# Side-chain swaps in a nanobody against a DUF6998 domain

The target is a DUF6998 domain-containing protein from Alphaproteobacteria: MGPDDAFWEDGEWVSWDEIHQQIQYKEWRAKWPNADLSLVPVFEDLISVAEDYFLATGRHLQVYGDIGELYAAITYGIRLHKNFAQGSDGRLGNDHIEVKTIAPMNTKDQTSVKLSGHFNKLLVVNISEEFEISSRMIDRASLPKTSGNILKIRWDDLA

The starting binder is a nanobody of 119 residues: ELQLVESGGGLVQAGGSLTVSCAASGDIRFIGAMGWSRQAPGKERELVAEISLSGRAKYADTVKGRFTISRDNAKNTLYLQMNSLKPEDTAMYYCAAKDLFYPRYWGHWGQGTQVTVSG

The two are predicted to dock like this:
């Protein structure tokens, strides 16, 4: 097994073939034509500090929402609003995007969204216990109807 | 695809200095931290140093104060300056990089460059 076969994780080497296959088959890097790469250094520093803080103290910084919004800008190119006056977190072309983040400590893997907001798409960003980040974009029209203003969204229901 | 190529290894006397380099090419858009790992014969691979895109460095205790990691983002090149070298620093030195969204996994590796410290 050569150096290309493994990587370091928590005192153990882990096969990169498993991670590489996910990245290759998704081809997500080549498919982000609108990505805002200017935010990548800030994103990296923020998630690194959040992870380091947790490893050092056992507590989570309250920054995962910000990390999720940065992810949205970096990958999709969503233009984040500077305030909440727009009724959504950002724009992508003519779409109004609400960004919701599932944090590493969230054992139910769920979040909630206010249906009073003026969005037509929902981006759910999941940050795992291992600080791995993925996302799913959902059209508002496909969300379940509810009698209340708040809809609970589970990661596993977003197939 | 991302490629990492190391250079600059060689034979050096104990107490001496050496710089190894790693050139990154290909798809670098979502590469985060880069680092150096080493493996001596019969030993487990050891993470020696890592550096973020913004230049924040971390070091293994075995090399603190002697080694300095740096990166030149304009040249897409990673460096490891090794000073006060000891025979136990003898190892194959590997360049590695993380994907930005998998911050705990070193998913990309070079072929390595040999550093041998004599005396």
């Amino acid at each position: 097994m050569g150096p290309d076969d493994a990587f370091w994780e928590d005192g153990e080497w882990v096969s990169w073939d498993e991670i590489h296959q996910q990245i290759q088959y998704k081809e997500w890097r080549a498919k982000w034509p609108n990505a805002d790469l200017s935010l990548v250094p800030v994103f990296e520093d923020l998630i690194s500090v959040a992870e380091d803080y947790f490893l050092a103290t056992g507590r989570h910084l309250q920054v995962y929402g910000d990390i999720g919004e940065l992810y949205a800008a970096i990958t999709y190119g969503i233009r984040l609003h500077k305030n909440f006056a727009q009724g959504s977190d950002g724009r992508l072309g003519n779409d109004h995007i609400e960004v919701k983040t599932i944090a590493p400590m969230n054992t139910k893997d769920q979040t909630s969204v206010k249906l009073s907001g003026h969005f037509n798409k929902l981006l759910v960003v999941n940050i795992s216990e291992e600080f791995e980040i993925s996302s799913r974009m959902i059209d508002r029209a496909s969300l379940p109807k509810t009698s209340g203003n708040i809809l609970k969204i589970r990661w596993d229901d977003l197939a | 695809e991302l490629q990492l190529v190391e250079s600059g290894g060689g034979l050096v006397q104990a107490g001496g200095s050496l710089t190894v380099s790693c050139a990154a090419s290909g798809d670098i858009r979502f590469i985060g931290a880069m680092g150096w790992s080493r493996q001596a014969p019969g030993k487990e691979r050891e993470l020696v140093a890592e550096i973020s895109l913004s230049g924040r460095a971390k070091y293994a205790d075995t090399v603190k104060g002697r080694f300095t990691i740096s990166r030149d983002n304009a040249k897409n090149t990673l460096y490891l300056q090794m000073n006060s070298l000891k025979p136990e620093d003898t190892a194959m030195y590997y360049c590695a990089a993380k994907d930005l969204f998998y911050p705990r996994y070193w998913g990309h590796w070079g072929q390595g460059t040999q550093v041998t410290v004599s005396g």

The site is largely helical. It offers nonpolar side chains, including W32, L37, V40, F43, Y71 and I74, along with the acids E44, D45 and E51 and a short strand from F131 to I133. All three of the nanobody's recognition loops, CDR1 to CDR3, meet this surface. Residues are numbered sequentially along each chain, without an antibody numbering scheme.

All structures and binding effects here are computed, not measured. Each variant is compared with the baseline, the best design up to that point, and every swap is in the binder.

## 1. F30->W

The F30->W variant is predicted to bind the target less avidly than the baseline. F30, in CDR1, rests against target R29, W32, A35 and L37. Tryptophan keeps the aromatic character, but its larger ring may fit this patch poorly; its own contacts cannot be placed reliably.

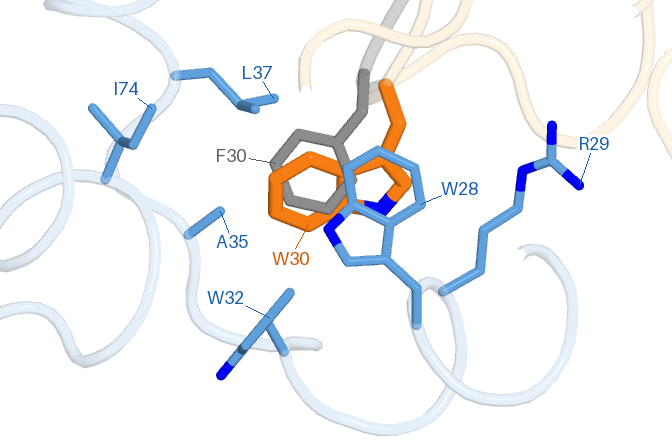
F30->W, with the old side chain gray, the new one orange, and target residues including R29, W32, A35 and L37 blue. Only one of the repeated predictions is pictured each time, with dashes for its possible hydrogen bonds; the discussion ignores those that don't recur across predictions.

## 2. R104->T

Against the baseline, R104->T is expected to lose on binding. R104, in CDR3, lies against target E51 and E130 and forms a salt bridge with E51. The variant's pose is uncertain, but a short, neutral threonine cannot supply that charge pairing.

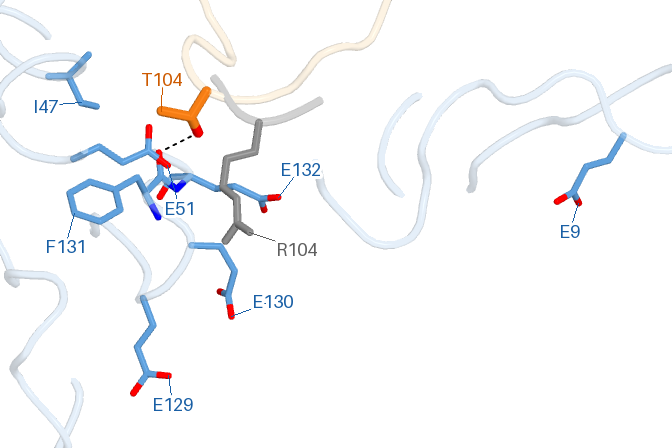
R104->T near target I47, E51 and E130.

## 3. R104->K

After R104->K, the binder is predicted to bind more loosely. Lysine retains the positive charge, so charge alone seems insufficient. Arginine's flat guanidinium group may pair and pack better with the target's glutamates, though there is no dependable lysine model for comparison.

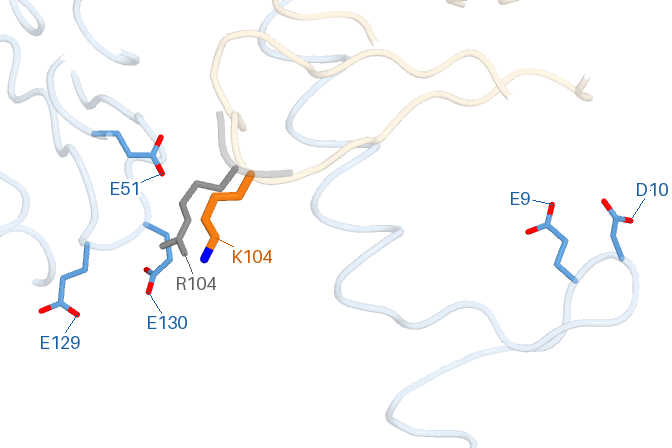
R104->K near target E51, E129 and E130.

## 4. R104->A

The R104->A variant is expected to hold the target less firmly than the baseline. How it docks is unclear, but cutting the side chain back to a methyl group presumably forfeits both the salt bridge to target E51 and the packing against E130.

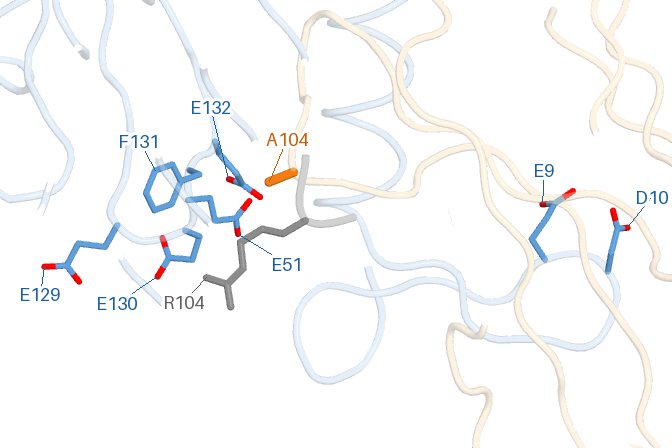
R104->A beside target E51, E130 and F131.

## 5. G32->N

Compared with the baseline, G32->N loses predicted affinity. G32, in CDR1, only grazes target E44, but the neighboring binder residue, A33, hydrogen-bonds to that acid through its backbone. An added side chain might disturb this close approach, although asparagine's position is unresolved.

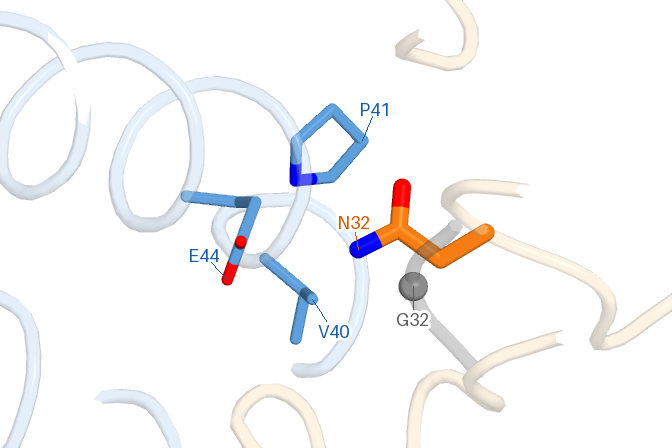
G32->N beside target V40, P41 and E44.

## 6. R104->N

After R104->N, the binder is expected to bind far more loosely. Asparagine can donate hydrogen bonds but lacks the reach and charge that arginine brings to target E51. Without a trustworthy pose, the contacts cannot explain why it fares worse than alanine.

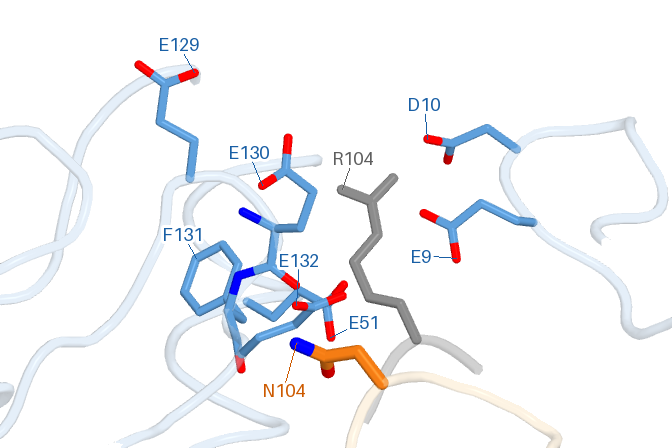
R104->N laid onto the baseline pose, near target E51 and E130.

## 7. G107->V

The G107->V variant is predicted to bind less avidly than the baseline. G107, in CDR3, has no consistent contact with the target, and valine's placement is uncertain, so contacts offer no explanation. The loop may need a backbone shape that glycine adopts more easily.

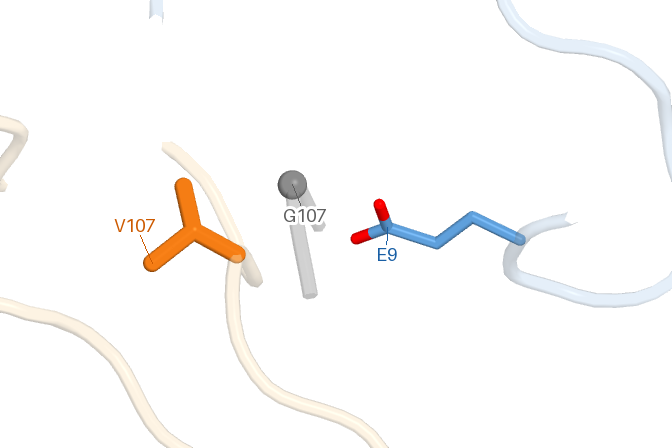
G107->V shown with target E9.

## 8. L53->Y

Against the baseline, L53->Y is expected to give up binding strength. L53, in CDR2, nestles against target V40, P41 and E44, and its backbone hydrogen-bonds to E44. No clear arrangement emerges for tyrosine, whose long, rigid side chain could upset both the packing and the bond.

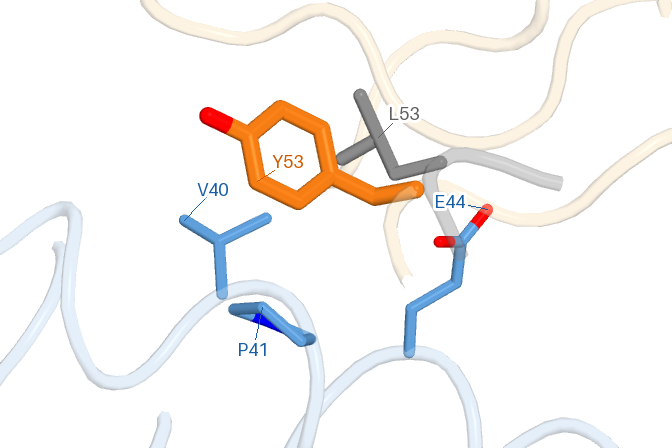
L53->Y beside target V40, P41 and E44.

## 9. G32->R

After G32->R, the binder is predicted to hold on much more weakly. A positive charge might seem suited to target E44, which glycine just brushes, yet the variant has no convincing docked position. Taken with asparagine, the result suggests that this part of CDR1 needs glycine's small size or flexibility.

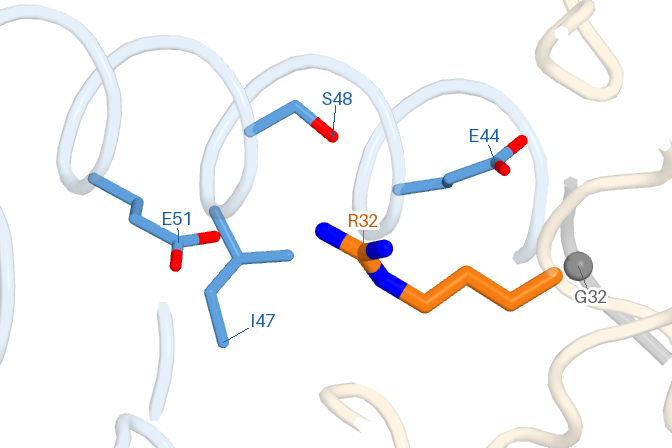
G32->R laid onto the baseline pose, near target E44, I47, S48 and E51.

## 10. F30->E

The F30->E variant is expected to bind far less avidly than the baseline. It replaces the ring lying against target W32, A35 and L37 with a carboxylate. The new geometry is unknown, but burying a charge on that nonpolar patch would probably be costly.

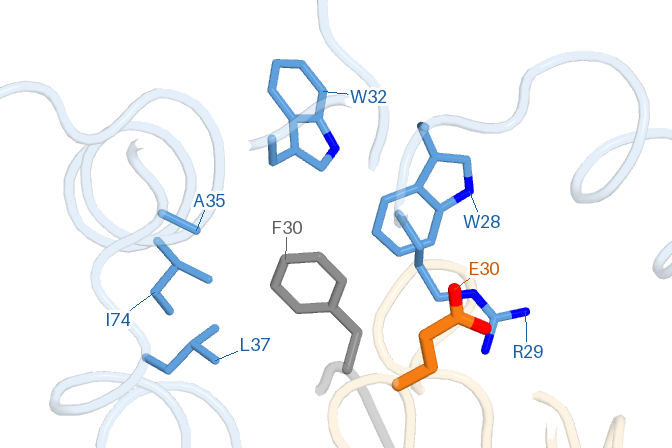
F30->E laid onto the baseline pose, among target R29, W32, A35 and L37.

## 11. Y105->I

Against the baseline, Y105->I loses heavily on computed binding. The contacts do not account for this: Y105, in CDR3, has no persistent target partner, and isoleucine cannot be located with confidence. Tyrosine may instead support the shape of the loop.

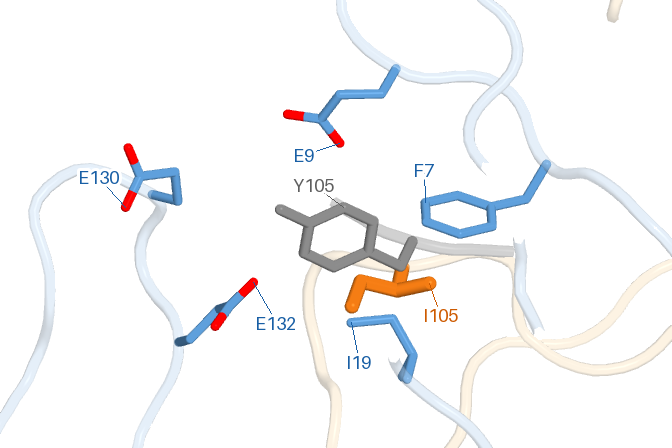
Y105->I laid onto the baseline pose, with target F7, E9, I19 and E132.

## 12. L100->Y

After L100->Y, the binder is predicted to bind less tightly. L100, in CDR3, sits against target V40, F43 and E44 on the face of a helix. Tyrosine may be too bulky there, although its pose is too doubtful to show this. The starting design remains the baseline.

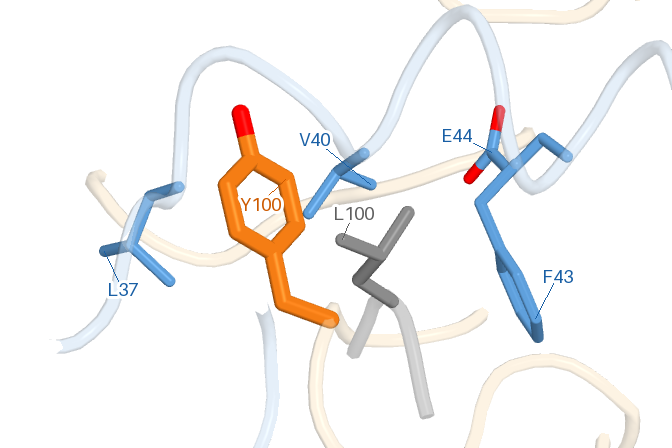
L100->Y beside target L37, V40, F43 and E44.

## 13. Y102->K

The Y102->K variant is expected to bind the target more avidly than the baseline. Both tyrosine and lysine at this CDR3 position lie against target E132, and the binder's pose shifts with the swap. A positive side chain plausibly suits the acidic neighborhood, although no salt bridge is modelled for it. K102 is carried forward in the new baseline.

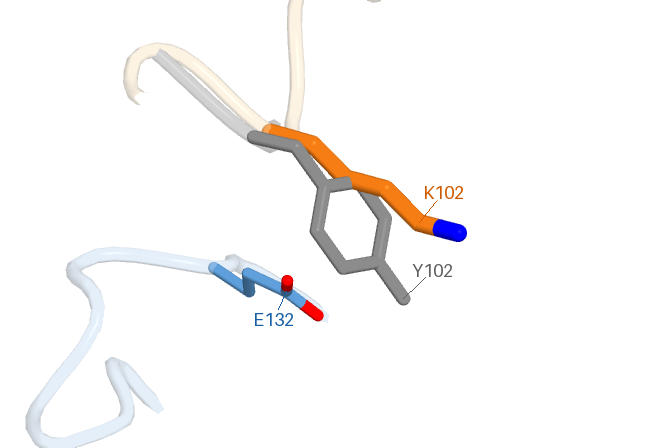
Y102->K beside target E132, with the old binder laid onto the new pose.

## 14. F101->V

Against this baseline, F101->V loses a great deal of predicted affinity. F101, in CDR3, contacts target F43, Y71, I74, T75 and I133, and shares a backbone hydrogen bond with I133. Valine instead meets target Y25 and W28 as the binder moves.

Binder L100 leaves target F43 and gains L37, while binder L53 stops packing against E44. New contacts, such as a hydrogen bond from binder K58 to target S48, apparently cannot compensate. The phenyl ring seems to anchor the wider interface.

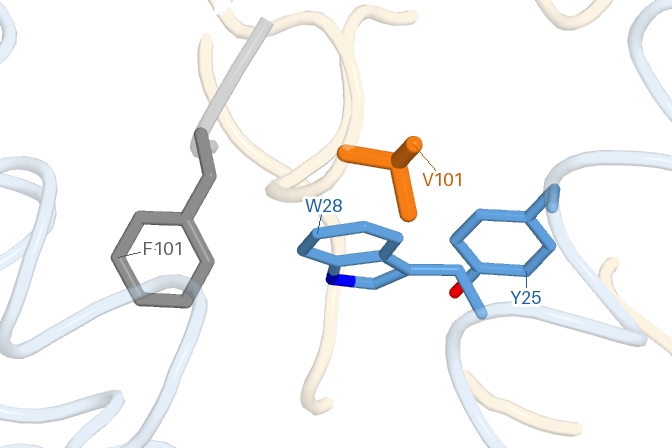
F101->V near target Y25 and W28, with the old binder laid onto the new pose.

## 15. L100->V

After L100->V, the binder is predicted to bind tighter. Valine keeps leucine's target partners, V40, F43 and E44, but the pose adjusts and binder F30 gains contact with target V40, I74 and T75. A smaller side chain may let CDR1 settle closer, consistent with the predicted loss for bulky tyrosine. V100 joins K102 in the baseline.

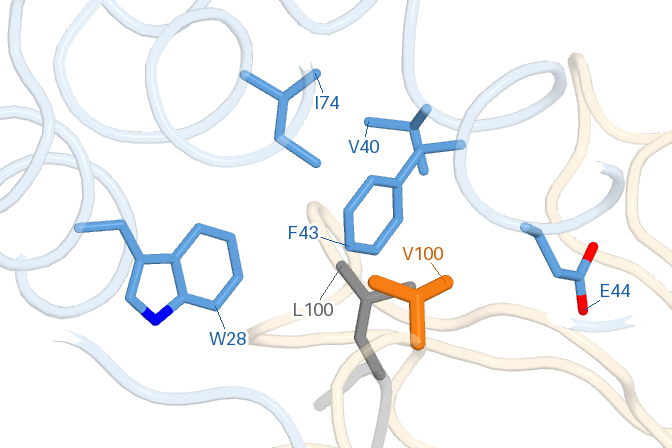
L100->V among target V40, F43, E44 and I74.

## 16. K102->N

The K102->N variant is expected to bind much less avidly than the baseline. Lysine leans on target E132, whereas asparagine finds no lasting partner. In the altered pose, binder F30 loses target V40, I74 and T75 and gains R29, while binder F101 meets target Y25 and binder Y105 hydrogen-bonds to target E18. Since both tyrosine and lysine reach E132, asparagine may simply be too short.

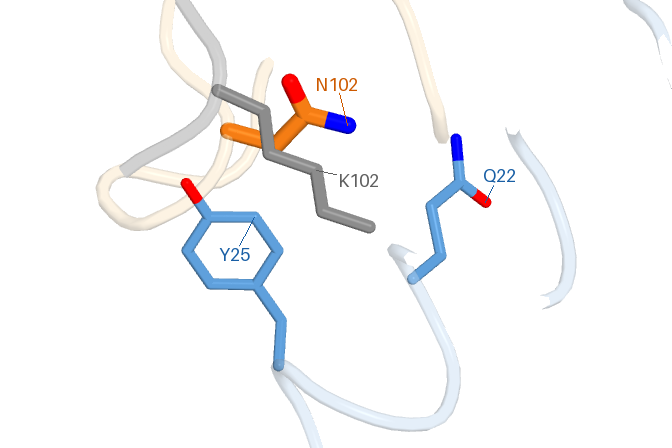
K102->N near target Q22 and Y25, with the old binder laid onto the new pose.

## 17. F101->I

Against the baseline, F101->I loses on computed binding by a wide margin. Like valine, isoleucine ends up against target Y25 and W28 rather than F43 and Y71. The binder shifts, its R29 losing target L37 and its F30 trading target V40 and I74 for Y25 and R29. A branched aliphatic group, however hydrophobic, appears unable to replace the flat ring.

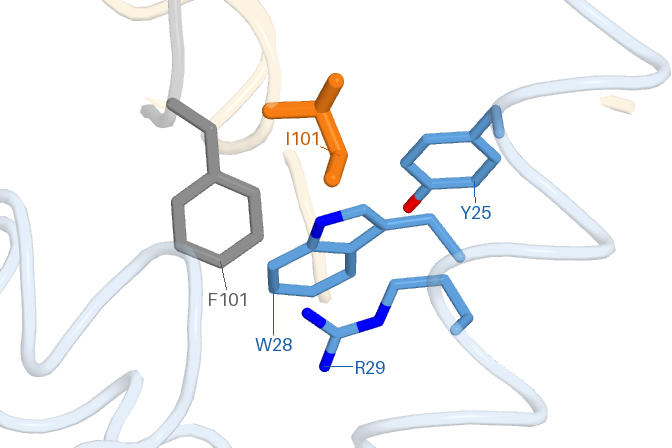
F101->I near target Y25, W28 and R29, with the old binder laid onto the new pose.

## 18. F101->G

After F101->G, the binder is predicted to bind far more loosely. No reliable complex is obtained, but glycine has no side chain to offer target F43, Y71 and their neighbors. Its flexibility may also weaken the backbone pairing with target I133.

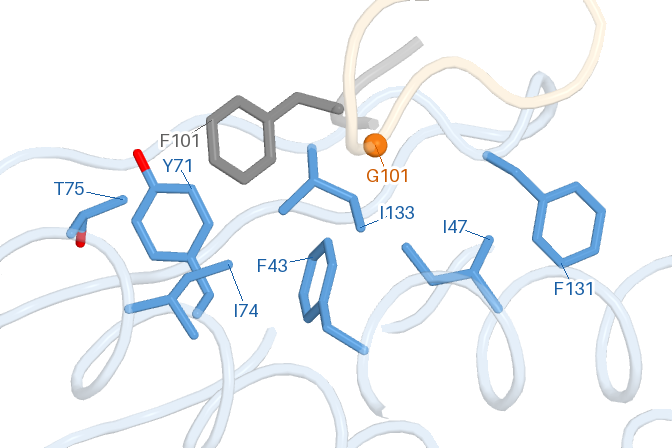
F101->G laid onto the baseline pose, among target F43, Y71, I74, T75 and I133.

## What this target wants from a binder

The best design carries Y102->K and L100->V and is predicted to bind far better than the start, with moderate confidence in its modelled interface.

Its sequence is: ELQLVESGGGLVQAGGSLTVSCAASGDIRFIGAMGWSRQAPGKERELVAEISLSGRAKYADTVKGRFTISRDNAKNTLYLQMNSLKPEDTAMYYCAAKDVFKPRYWGHWGQGTQVTVSG

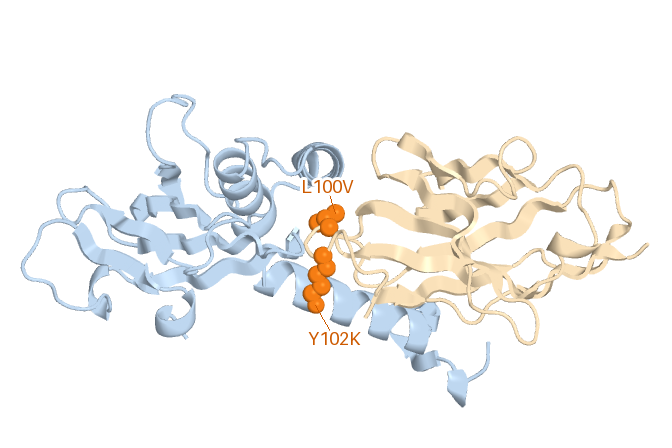
The final complex, with the target pale blue, the binder pale orange and the changed side chains, V100 and K102, as orange spheres.

The predictions favor a closely fitted nonpolar center. Binder position 101 calls for phenylalanine against target F43, Y71, I74 and T75, with its backbone paired to I133. Compact valine does best at 100, phenylalanine at 30 and leucine at 53.

Around that center, they favor long, positive side chains facing the target's acids: arginine at 104 for E51, where even lysine falls short, and lysine at 102 beside E132. In the final model, binder A33 and L53 also make backbone hydrogen bonds to target E44, and binder S54 and R56 engage D45, though no swap isolates these bonds.

The predictions argue against larger aromatics at binder positions 30, 53 and 100, an acid at 30, loss of the ring at 101, and short neutral residues at 102 or 104. They also favor keeping G32, Y105 and G107, which seem to matter despite having little or no direct contact with the target.